Side-chain swaps in a minibinder against a TusA family sulfurtransferase

The target was a sulfurtransferase TusA family protein from a Deltaproteobacteria bacterium.

Target sequence: MNPPDETLDLTGVPCPQNAARTLMLLARMDSGEVLELIIDDGEPISLVPESIEDEGHEILSQEQLPDGRWRLRVQVD

Starting minibinder sequence: SFRAAVEGRLKTYIPILESYVKNGQIDDAKEFLNAKADYAIKLRSKEAILIYIEVFKLLKAYFEEQHPDAKELIEILSDVIEKLKNA

A model of the two together, with the target as the first chain:
């Protein structure tokens, strides 16, 4: 798996602030670049992926970590 | 589709902007909206520009009705609409 172009760890950041920070970073990235994103289980994993897709970006993978958090790889539209 | 792209963004942006208004984070709202306008311009697509203009117009209408006291946000929305029209 290629290393991501950017990383963002949103552990402990609630909705909707986690979506706002994600979308802000994606807006600064170039089309085709990949963001690796860490978010909490629960509300974040149920809502943040939808916000990303609604903006038109693609979720390449969603992986739950041993500690319960989620790692997403997002390709910028 | 144009409508789906507009509706998806509205669904995402409304809670974000409402949180900023509730918490008095107007500078963050301005940064968010300008970042989105700049992103739309970066795409170099008339279709993208039109989507974001429609999104911002509908957000402005939403806040004028549901949060009329959020005057600074409503002004920022007017500014980013004009920015996109002049792009």
């Amino acid at each position: 798996m290629n290393p991501p172009d950017e990383t963002l760890d949103l552990t402990g950041v609630p909705c909707p602030q986690n979506a706002a920070r994600t979308l802000m970073l994606l807006a600064r990235m170039d089309s085709g670049e990949v963001l690796e994103l860490i978010i909490d289980d629960g509300e974040p994993i149920s809502l943040v992926p939808e916000s990303i897709e609604d903006e038109g970006h693609e979720i390449l993978s969603q992986e739950q970590l041993p500690d319960g958090r989620w790692r997403l790889r997002v390709q910028v539209d | 589709s144009f409508r789906a792209a507009v509706e998806g963004r509205l669904k995402t942006y409304i809670p974000i902007l409402e949180s900023y208004v509730k918490n008095g984070q107007i500078d963050d709202a301005k940064e968010f909206l300008n970042a989105k306008a700049d992103y739309a311009i970066k795409l170099r697509s008339k279709e993208a520009i039109l989507i974001y203009i429609e999104v911002f117009k509908l957000l402005k209408a939403y806040f004028e009705e549901q949060h009329p006291d959020a005057k600074e946000l409503i002004e920022i929305l007017s500014d980013v609409i004009e920015k996109l029209k002049n792009a």

All structures and binding effects described here are computed predictions that experiments would have to confirm.

The first step, with the starting design as the baseline, swapped Phe32 to Ile in the binder's second helix, where the ring had rested against target Ala20 and Met24. Predicted binding was weaker. Isoleucine touched the same residues, so the contacts alone did not explain the loss, although a smaller, branched side chain may have covered this nonpolar patch less well than a flat ring.

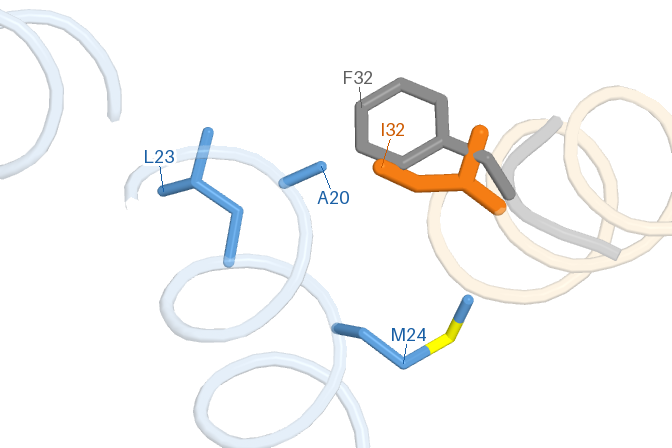
Phe32 to Ile is shown with the old side chain in gray, the new one in orange and target Ala20, Leu23 and Met24 in blue. Here and below, any dashes link polar atoms that lie close in one sampled model; the discussion ignores those that don't recur across predictions.

The second step swapped Lys11 to Tyr and Ile16 to Trp in the binder's first helix. The lysine had formed salt bridges with target Glu50 and Asp54, and the isoleucine had packed against target Ala19 and Ala20. The pair was expected to reduce affinity greatly, and no reliable bound arrangement emerged. Lost charge pairing, crowding by the large indole, or both could have been responsible.

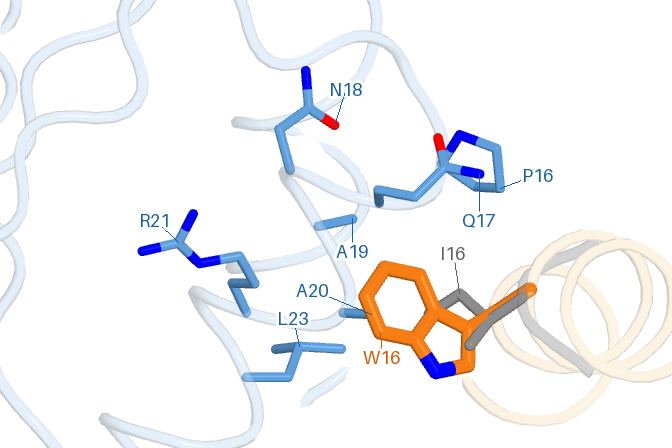
Ile16 to Trp is overlaid on the baseline pose near target Ala19, Ala20 and Leu23.

Binder Arg9 to Thr came next. From the first helix, the arginine had hydrogen bonded to the backbone of target Asp54 and Glu55 and lain against Glu55. Predicted binding was much weaker. Threonine only grazed those residues, probably because it was too short to reach their backbone and had no positive charge to complement the acidic surface.

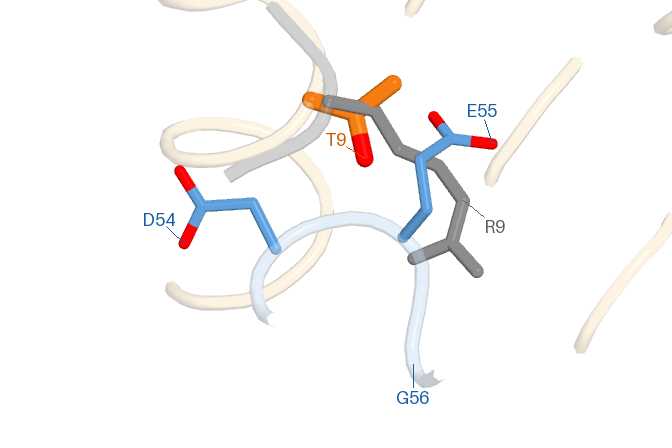
Arg9 to Thr is shown beside target Asp54, Glu55 and Gly56.

The fourth step paired binder Ile16 to Leu with Phe32 to Leu, altering the side chains that covered target Ala19, Ala20 and Met24. These swaps were expected to reduce affinity sharply. The variant could not be placed on the target with confidence. Both positions remained hydrophobic, suggesting that shape mattered at one or both.

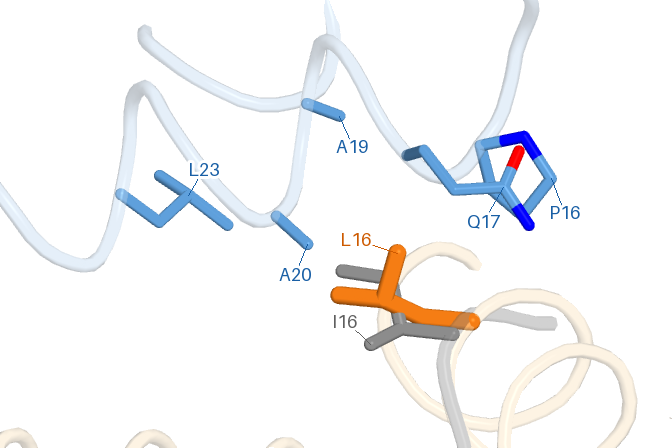
Ile16 to Leu is shown near target Pro16, Ala19, Ala20 and Leu23.

The fifth step combined binder Tyr13 to Phe with Lys42 to Arg. The tyrosine, in the first helix, had packed against and hydrogen bonded to target Glu55, while the lysine, in the second, had bonded to the backbone of target Ala27 and Met29. Predicted binding was weaker. Arginine kept the backbone bonds, whereas phenylalanine kept only the packing. The missing hydroxyl was the likelier cause, though neither swap was tested separately.

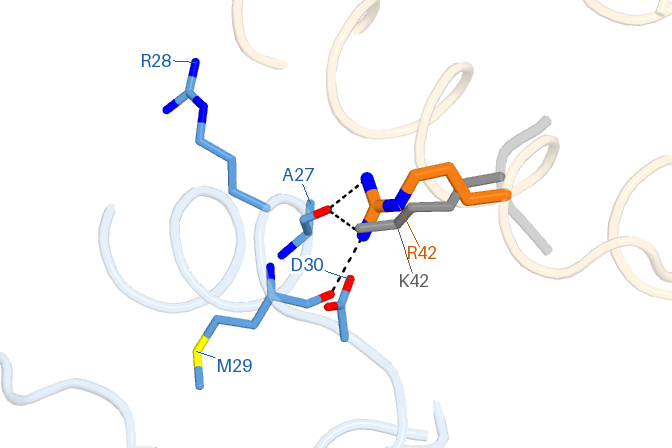
Lys42 to Arg is shown beside target Ala27, Arg28, Met29 and Asp30.

In the sixth step, binder Ile16 to Lys replaced the side chain that sat against target Ala19 and Ala20. Predicted binding became far weaker, and the model found no dependable pose. The alanines' methyl groups offered nothing to pair with a charge, so burying lysine there was probably costly.

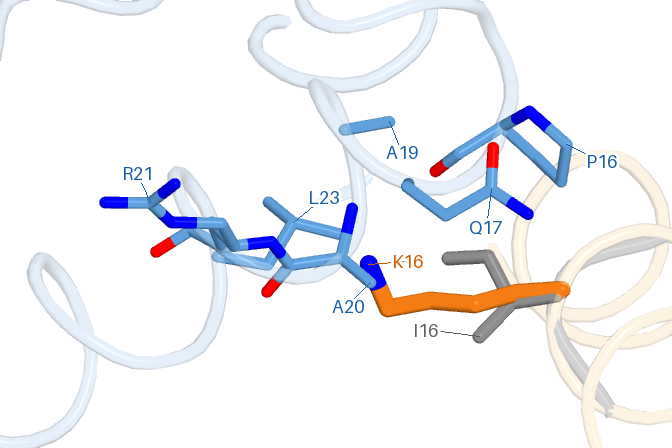
Ile16 to Lys is overlaid on the baseline pose near target Ala19, Ala20 and Leu23.

The seventh step was binder Lys42 to Tyr, at the position that bonded to the backbone of target Ala27 and Met29. This swap was expected to reduce affinity by a wide margin. Tyrosine bonded to target Asp30 instead. Backbone carbonyls at the end of a helix attract positive groups, which may explain why a neutral, rigid ring was a poor substitute.

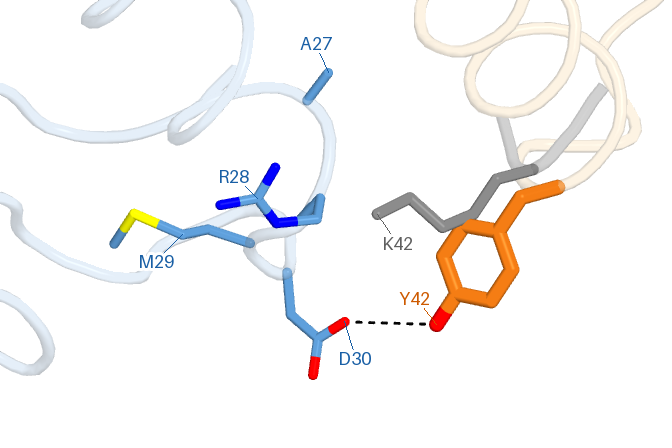
Lys42 to Tyr is shown beside target Ala27, Met29 and Asp30.

The eighth step swapped Ala35 to Met and Tyr39 to Ile in the binder's second helix. The alanine had only brushed target Ala27, while the tyrosine had packed against it and bonded to the backbone of target Asp77. Predicted binding was weaker. Methionine reached target Met24, Ala27 and Arg28, and binder Gln25 gained a bond to target Gln17. However, isoleucine kept only the Ala27 packing, and binder Lys36 and Lys42 lost their bonds to the target backbone. The new contacts apparently did not make up for those losses.

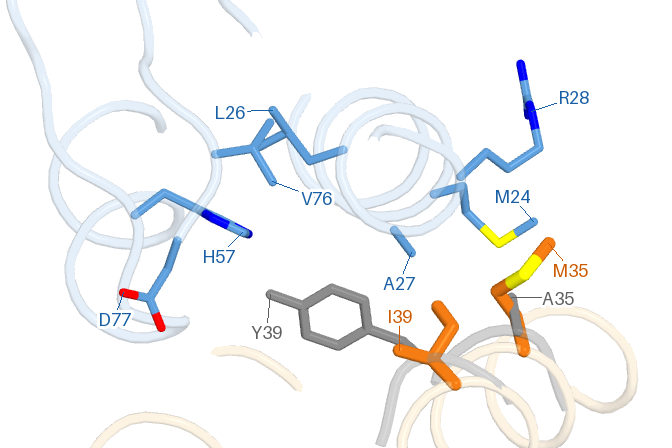
Tyr39 to Ile and Ala35 to Met are shown near target Met24, Ala27, Arg28 and Asp77.

Binder Glu31 to Arg and Tyr39 to Glu followed, both in the second helix. The glutamate had lain against target Met24, and the tyrosine had contacted target Ala27 and Asp77. Together they were expected to reduce affinity substantially, and the bound geometry was left uncertain. Repulsion was plausible at either site, since the new glutamate would lie near target Asp77 and the new arginine near target Arg28.

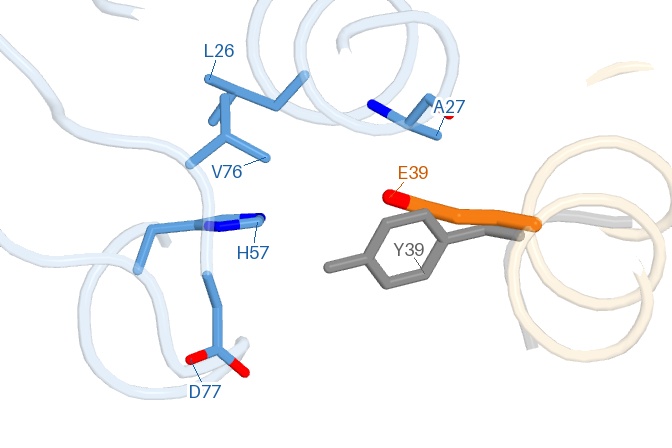
Tyr39 to Glu is overlaid on the baseline pose near target Ala27, His57 and Asp77.

The tenth step swapped Tyr13 to Trp and, in the binder's third helix, Tyr52 to Phe. Both tyrosines had hydrogen bonded to target Glu55, and Tyr13 had also packed against it. Predicted binding was much weaker. Tryptophan preserved the bond and the packing, but phenylalanine made no lasting contact with the target. Losing a donor to the carboxylate may have been costly, although the added bulk of tryptophan could also have contributed.

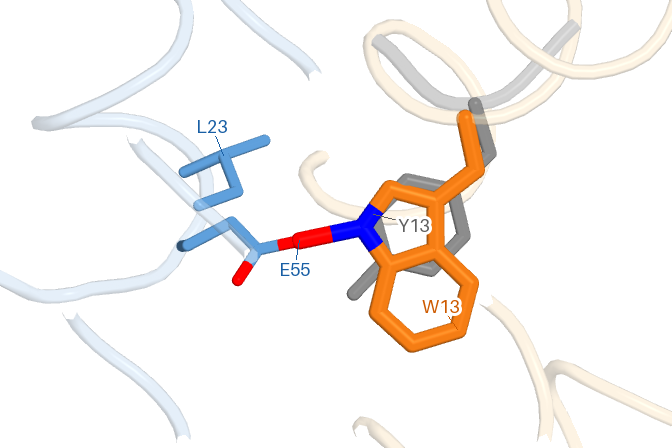
Tyr13 to Trp is shown beside target Leu23 and Glu55.

The eleventh step swapped binder Tyr39 to Arg, replacing the ring that rested on target Ala27 and bonded to the backbone of target Asp77. The swap was expected to enhance affinity, and this design became the baseline. Arginine kept both interactions and added hydrogen bonds to target Ser31 and the backbone of target Ala27 and Met29, where it took over from binder Lys42. Binder Thr12 also gained a bond to target Ser51, and binder Phe32 reached target Leu23. A long, positive side chain with several donors probably suited this oxygen-rich site.

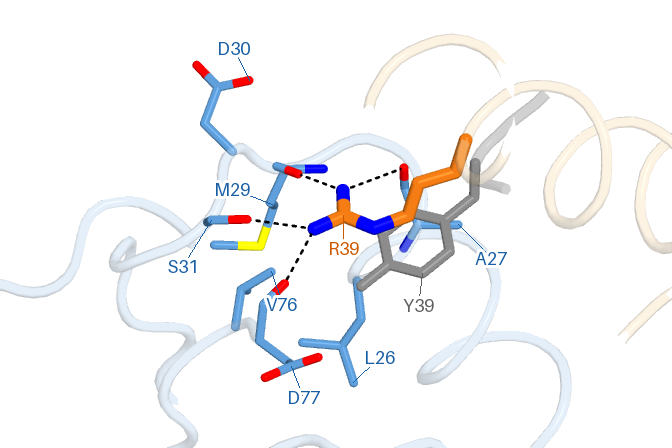
Tyr39 to Arg is shown among target Ala27, Met29, Ser31 and Asp77.

On the Arg39 baseline, the twelfth step swapped binder Thr12 to Ile and Glu31 to Ser. The threonine, in the first helix, had packed against and bonded to target Ser51, and the glutamate had rested on target Met24. Predicted binding was far weaker. Isoleucine touched target Ser51 and Asp54 but could not hydrogen bond, serine scarcely reached Met24, and binder Ala35 lost its contact with that methionine. Either the missing hydroxyl or the reduced packing could have accounted for the drop.

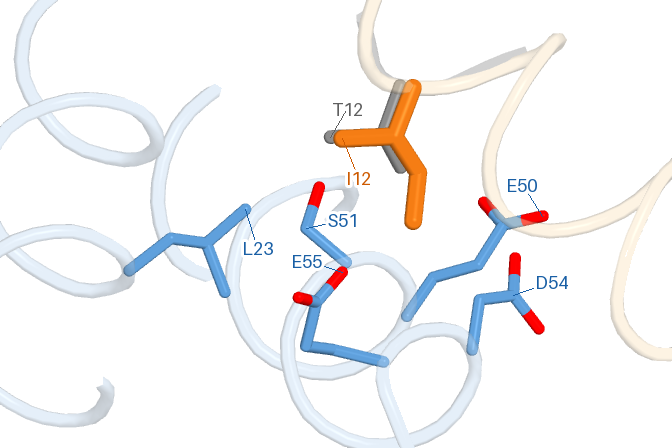
Thr12 to Ile is shown near target Glu50, Ser51, Asp54 and Glu55.

The thirteenth step combined binder Arg9 to Met with Lys36 to Tyr in the second helix. Each old residue had packed against target Glu55 and formed a salt bridge with it; the arginine had also bonded to the backbone of target Asp54 and Glu55, and the lysine to that of target Leu23. The combination was expected to reduce affinity. Tyrosine kept the Leu23 bond and packed against target Leu23, Ala27 and Glu55, while methionine retained only packing on Glu55. Binder Arg39 lost its bond to target Ala27. Removing both charges beside the glutamate probably outweighed the extra packing.

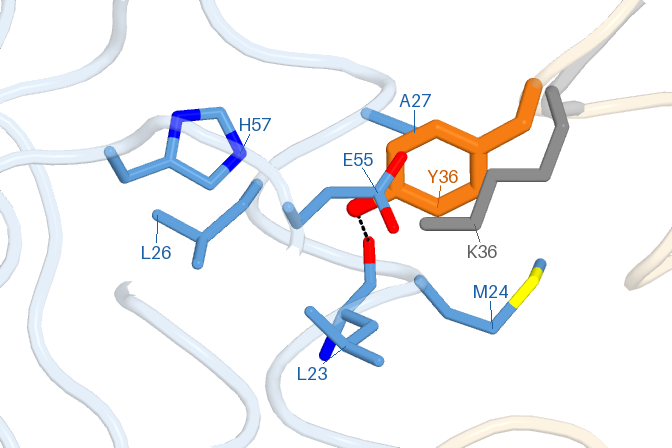
Lys36 to Tyr is shown near target Leu23, Met24, Ala27 and Glu55.

Binder Arg9 to Met was then paired with Gly8 to Ser. The glycine had made only glancing contact with target Asp54, next to the arginine's bonds to target Asp54 and Glu55. Predicted binding was weaker by a large margin. Serine packed against and bonded to Asp54, and binder Lys36 gained packing on target Leu23, but methionine hardly touched the target. Binder Thr12 lost target Ser51, and binder Phe32 lost Leu23. The serine's bond apparently could not replace the arginine's hold on the first helix.

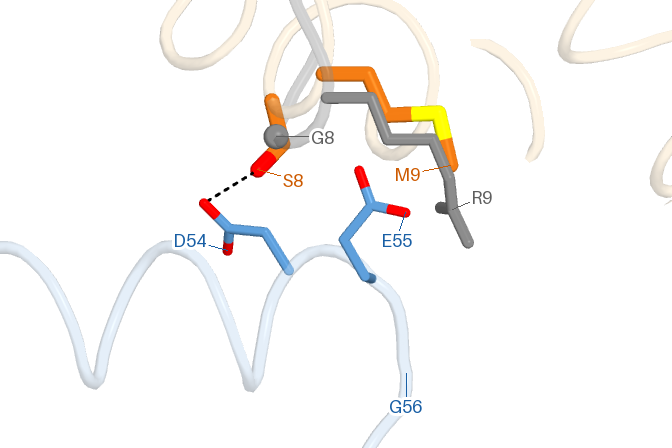
Arg9 to Met and Gly8 to Ser are shown beside target Asp54, Glu55 and Gly56.

The fifteenth step swapped binder Lys36 to Met and His67 to Tyr. The lysine had paired with target Glu55 and bonded to the backbone of target Leu23, whereas the histidine sat in a loop with no persistent target contact. Predicted binding was stronger, and both swaps entered the baseline. Methionine packed against target Leu23 and Met24, and binder Phe32 regained target Ala20, though binder Ala35 lost Met24. Binder Arg39 gave up its bonds to target Ala27 and Met29 and engaged Glu55 through a salt bridge and a backbone bond. Methionine may have extended the nonpolar contact while arginine supplied the missing charge. Tyr67 made no steady contact either, but its contribution was not isolated.

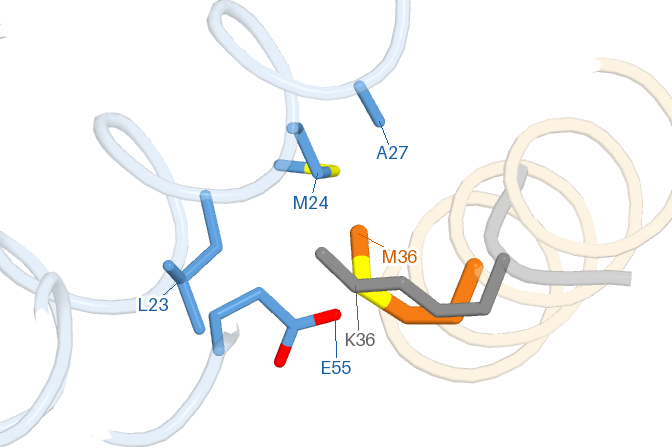
Lys36 to Met is shown near target Leu23, Met24, Ala27 and Glu55.

The sixteenth step was Ser19 to His in the binder's first helix, where the serine had only skimmed target Pro16. Predicted binding was essentially unchanged, and serine was retained. Histidine packed against target Pro16 and Gln17 and hydrogen bonded to the latter. These contacts may have added little because they lay at the edge of the interface, where water competes for polar groups.

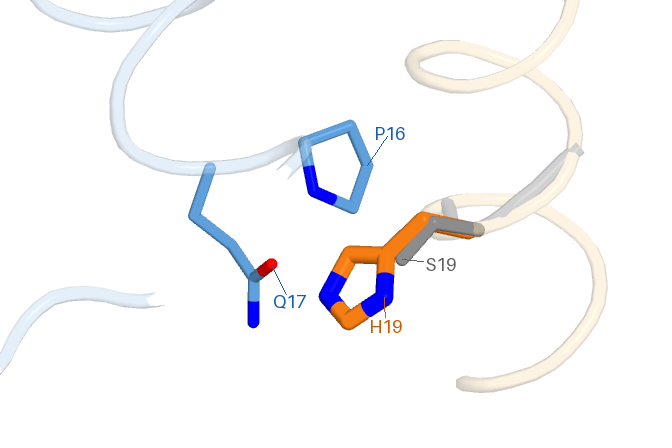
Ser19 to His is shown beside target Pro16 and Gln17.

Binder Arg9 to Lys next altered the residue that bonded to the backbone of target Asp54 and Glu55 and formed a salt bridge with Glu55. Affinity was expected to stay about the same, and the baseline kept arginine. Lysine held only the Asp54 backbone bond, and binder Phe32 lost contact with target Leu23. Considered alongside threonine and methionine, this suggested that a long, positive donor mattered more than arginine's full set of contacts.

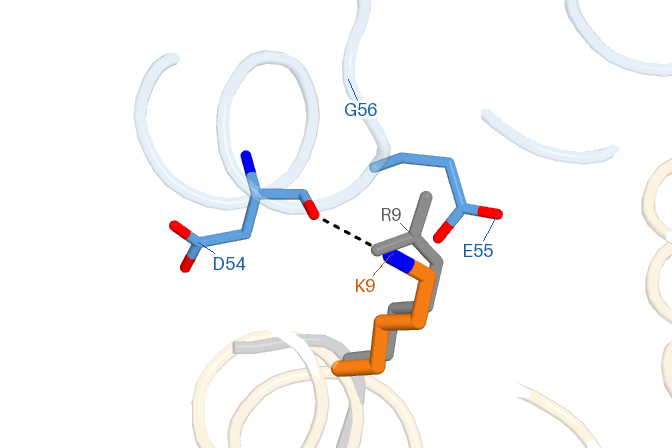
Arg9 to Lys is shown beside target Asp54, Glu55 and Gly56.

The eighteenth step swapped binder Arg39 to Leu and Lys42 to Gln. In this baseline, the arginine had rested on target Ala27, bonded to the backbone of target Glu55 and formed salt bridges with Glu55 and Asp77, while the lysine again bonded to the backbone of target Ala27 and Met29. The swaps were expected to reduce affinity. Leucine kept only the Ala27 packing, and glutamine barely reached target Ala27 and Asp30. Binder Ala35 regained target Met24, which probably did little to offset the lost charges and hydrogen bonds.

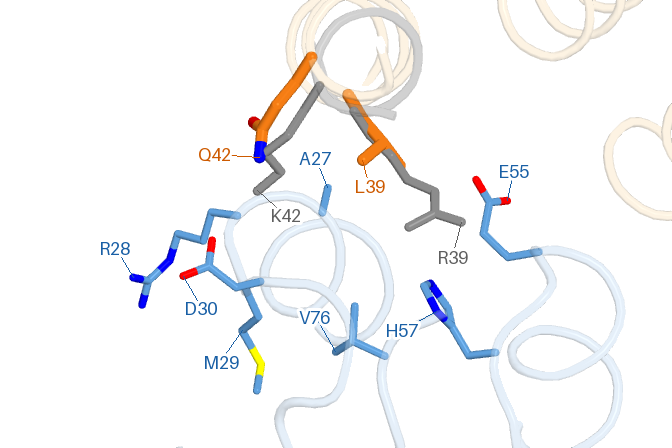
Arg39 to Leu and Lys42 to Gln are shown near target Ala27, Met29, Asp30 and Glu55.

The nineteenth step paired binder Ala5 to Leu with Phe32 to Leu. The alanine, in the first helix, had made no stable target contact, while the ring had spanned target Ala20, Leu23 and Met24. Predicted binding was weaker. Leu5 stayed clear of the target, and Leu32 touched only Met24. Binder Arg39 exchanged its polar contacts with target Glu55 and Asp77 for a backbone bond to target Met29, binder Glu31 paired with target Arg28, and binder Ala35 touched Met24. Poorer coverage of the nonpolar patch was a likely cause, consistent with the earlier isoleucine swap.

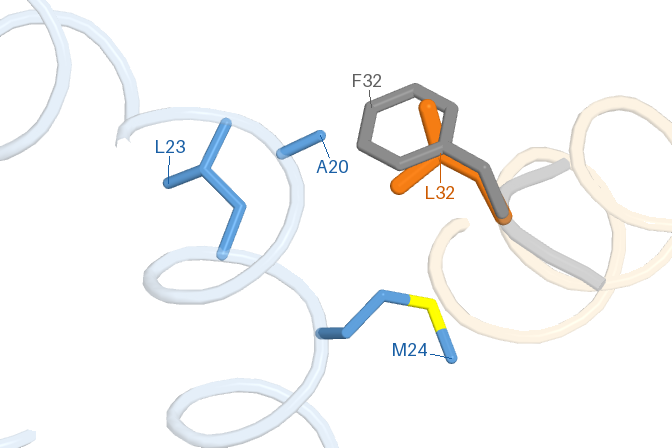
Phe32 to Leu is shown beside target Ala20, Leu23 and Met24.

The best design was the baseline from the fifteenth step, carrying Lys36 to Met, Tyr39 to Arg and His67 to Tyr. Its predicted binding was much stronger than that of the starting design, and its interface was modelled with confidence.

Final minibinder sequence: SFRAAVEGRLKTYIPILESYVKNGQIDDAKEFLNAMADRAIKLRSKEAILIYIEVFKLLKAYFEEQYPDAKELIEILSDVIEKLKNA

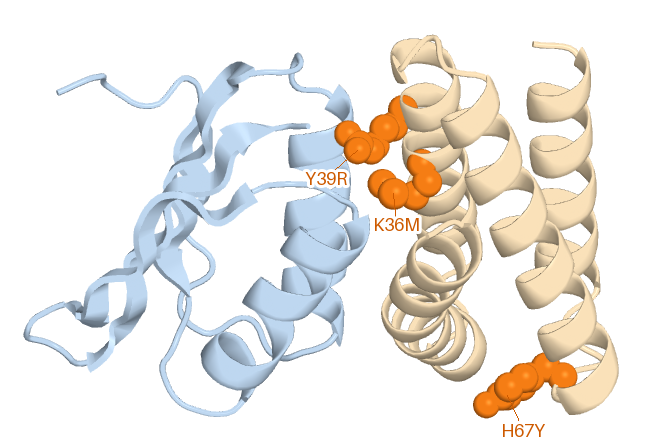
The final complex is shown with the target in pale blue, the binder in pale orange and the side chains that differ from the start as orange spheres.

Overall, the predictions favored a binder that covered the target's nonpolar helix face, at Ala19, Ala20, Leu23 and Met24, with well-fitting hydrophobic side chains: isoleucine at binder position 16, phenylalanine at 32 and, from a paired swap, methionine at 36. Around that patch they favored long, positive donors. These were arginine or lysine at binder position 9 for target Asp54 and Glu55, arginine at 39 for target Glu55 and Asp77, and lysine at 42 for the backbone of target Ala27 and Met29. Paired swaps also gave less direct support for keeping binder Lys11 near target Glu50 and Asp54, Thr12 at target Ser51, and the hydroxyls of Tyr13 and Tyr52 at target Glu55.

The predictions argued against lysine at binder position 16, smaller aliphatic residues at 32, neutral side chains at 9 and tyrosine at 42. Aliphatic or acidic residues at 39 also appeared unfavorable, although they were tested only in pairs. Extra contacts at the rim brought no predicted gain, and neither did added packing in designs that gave up the charged anchors on either side of the nonpolar patch.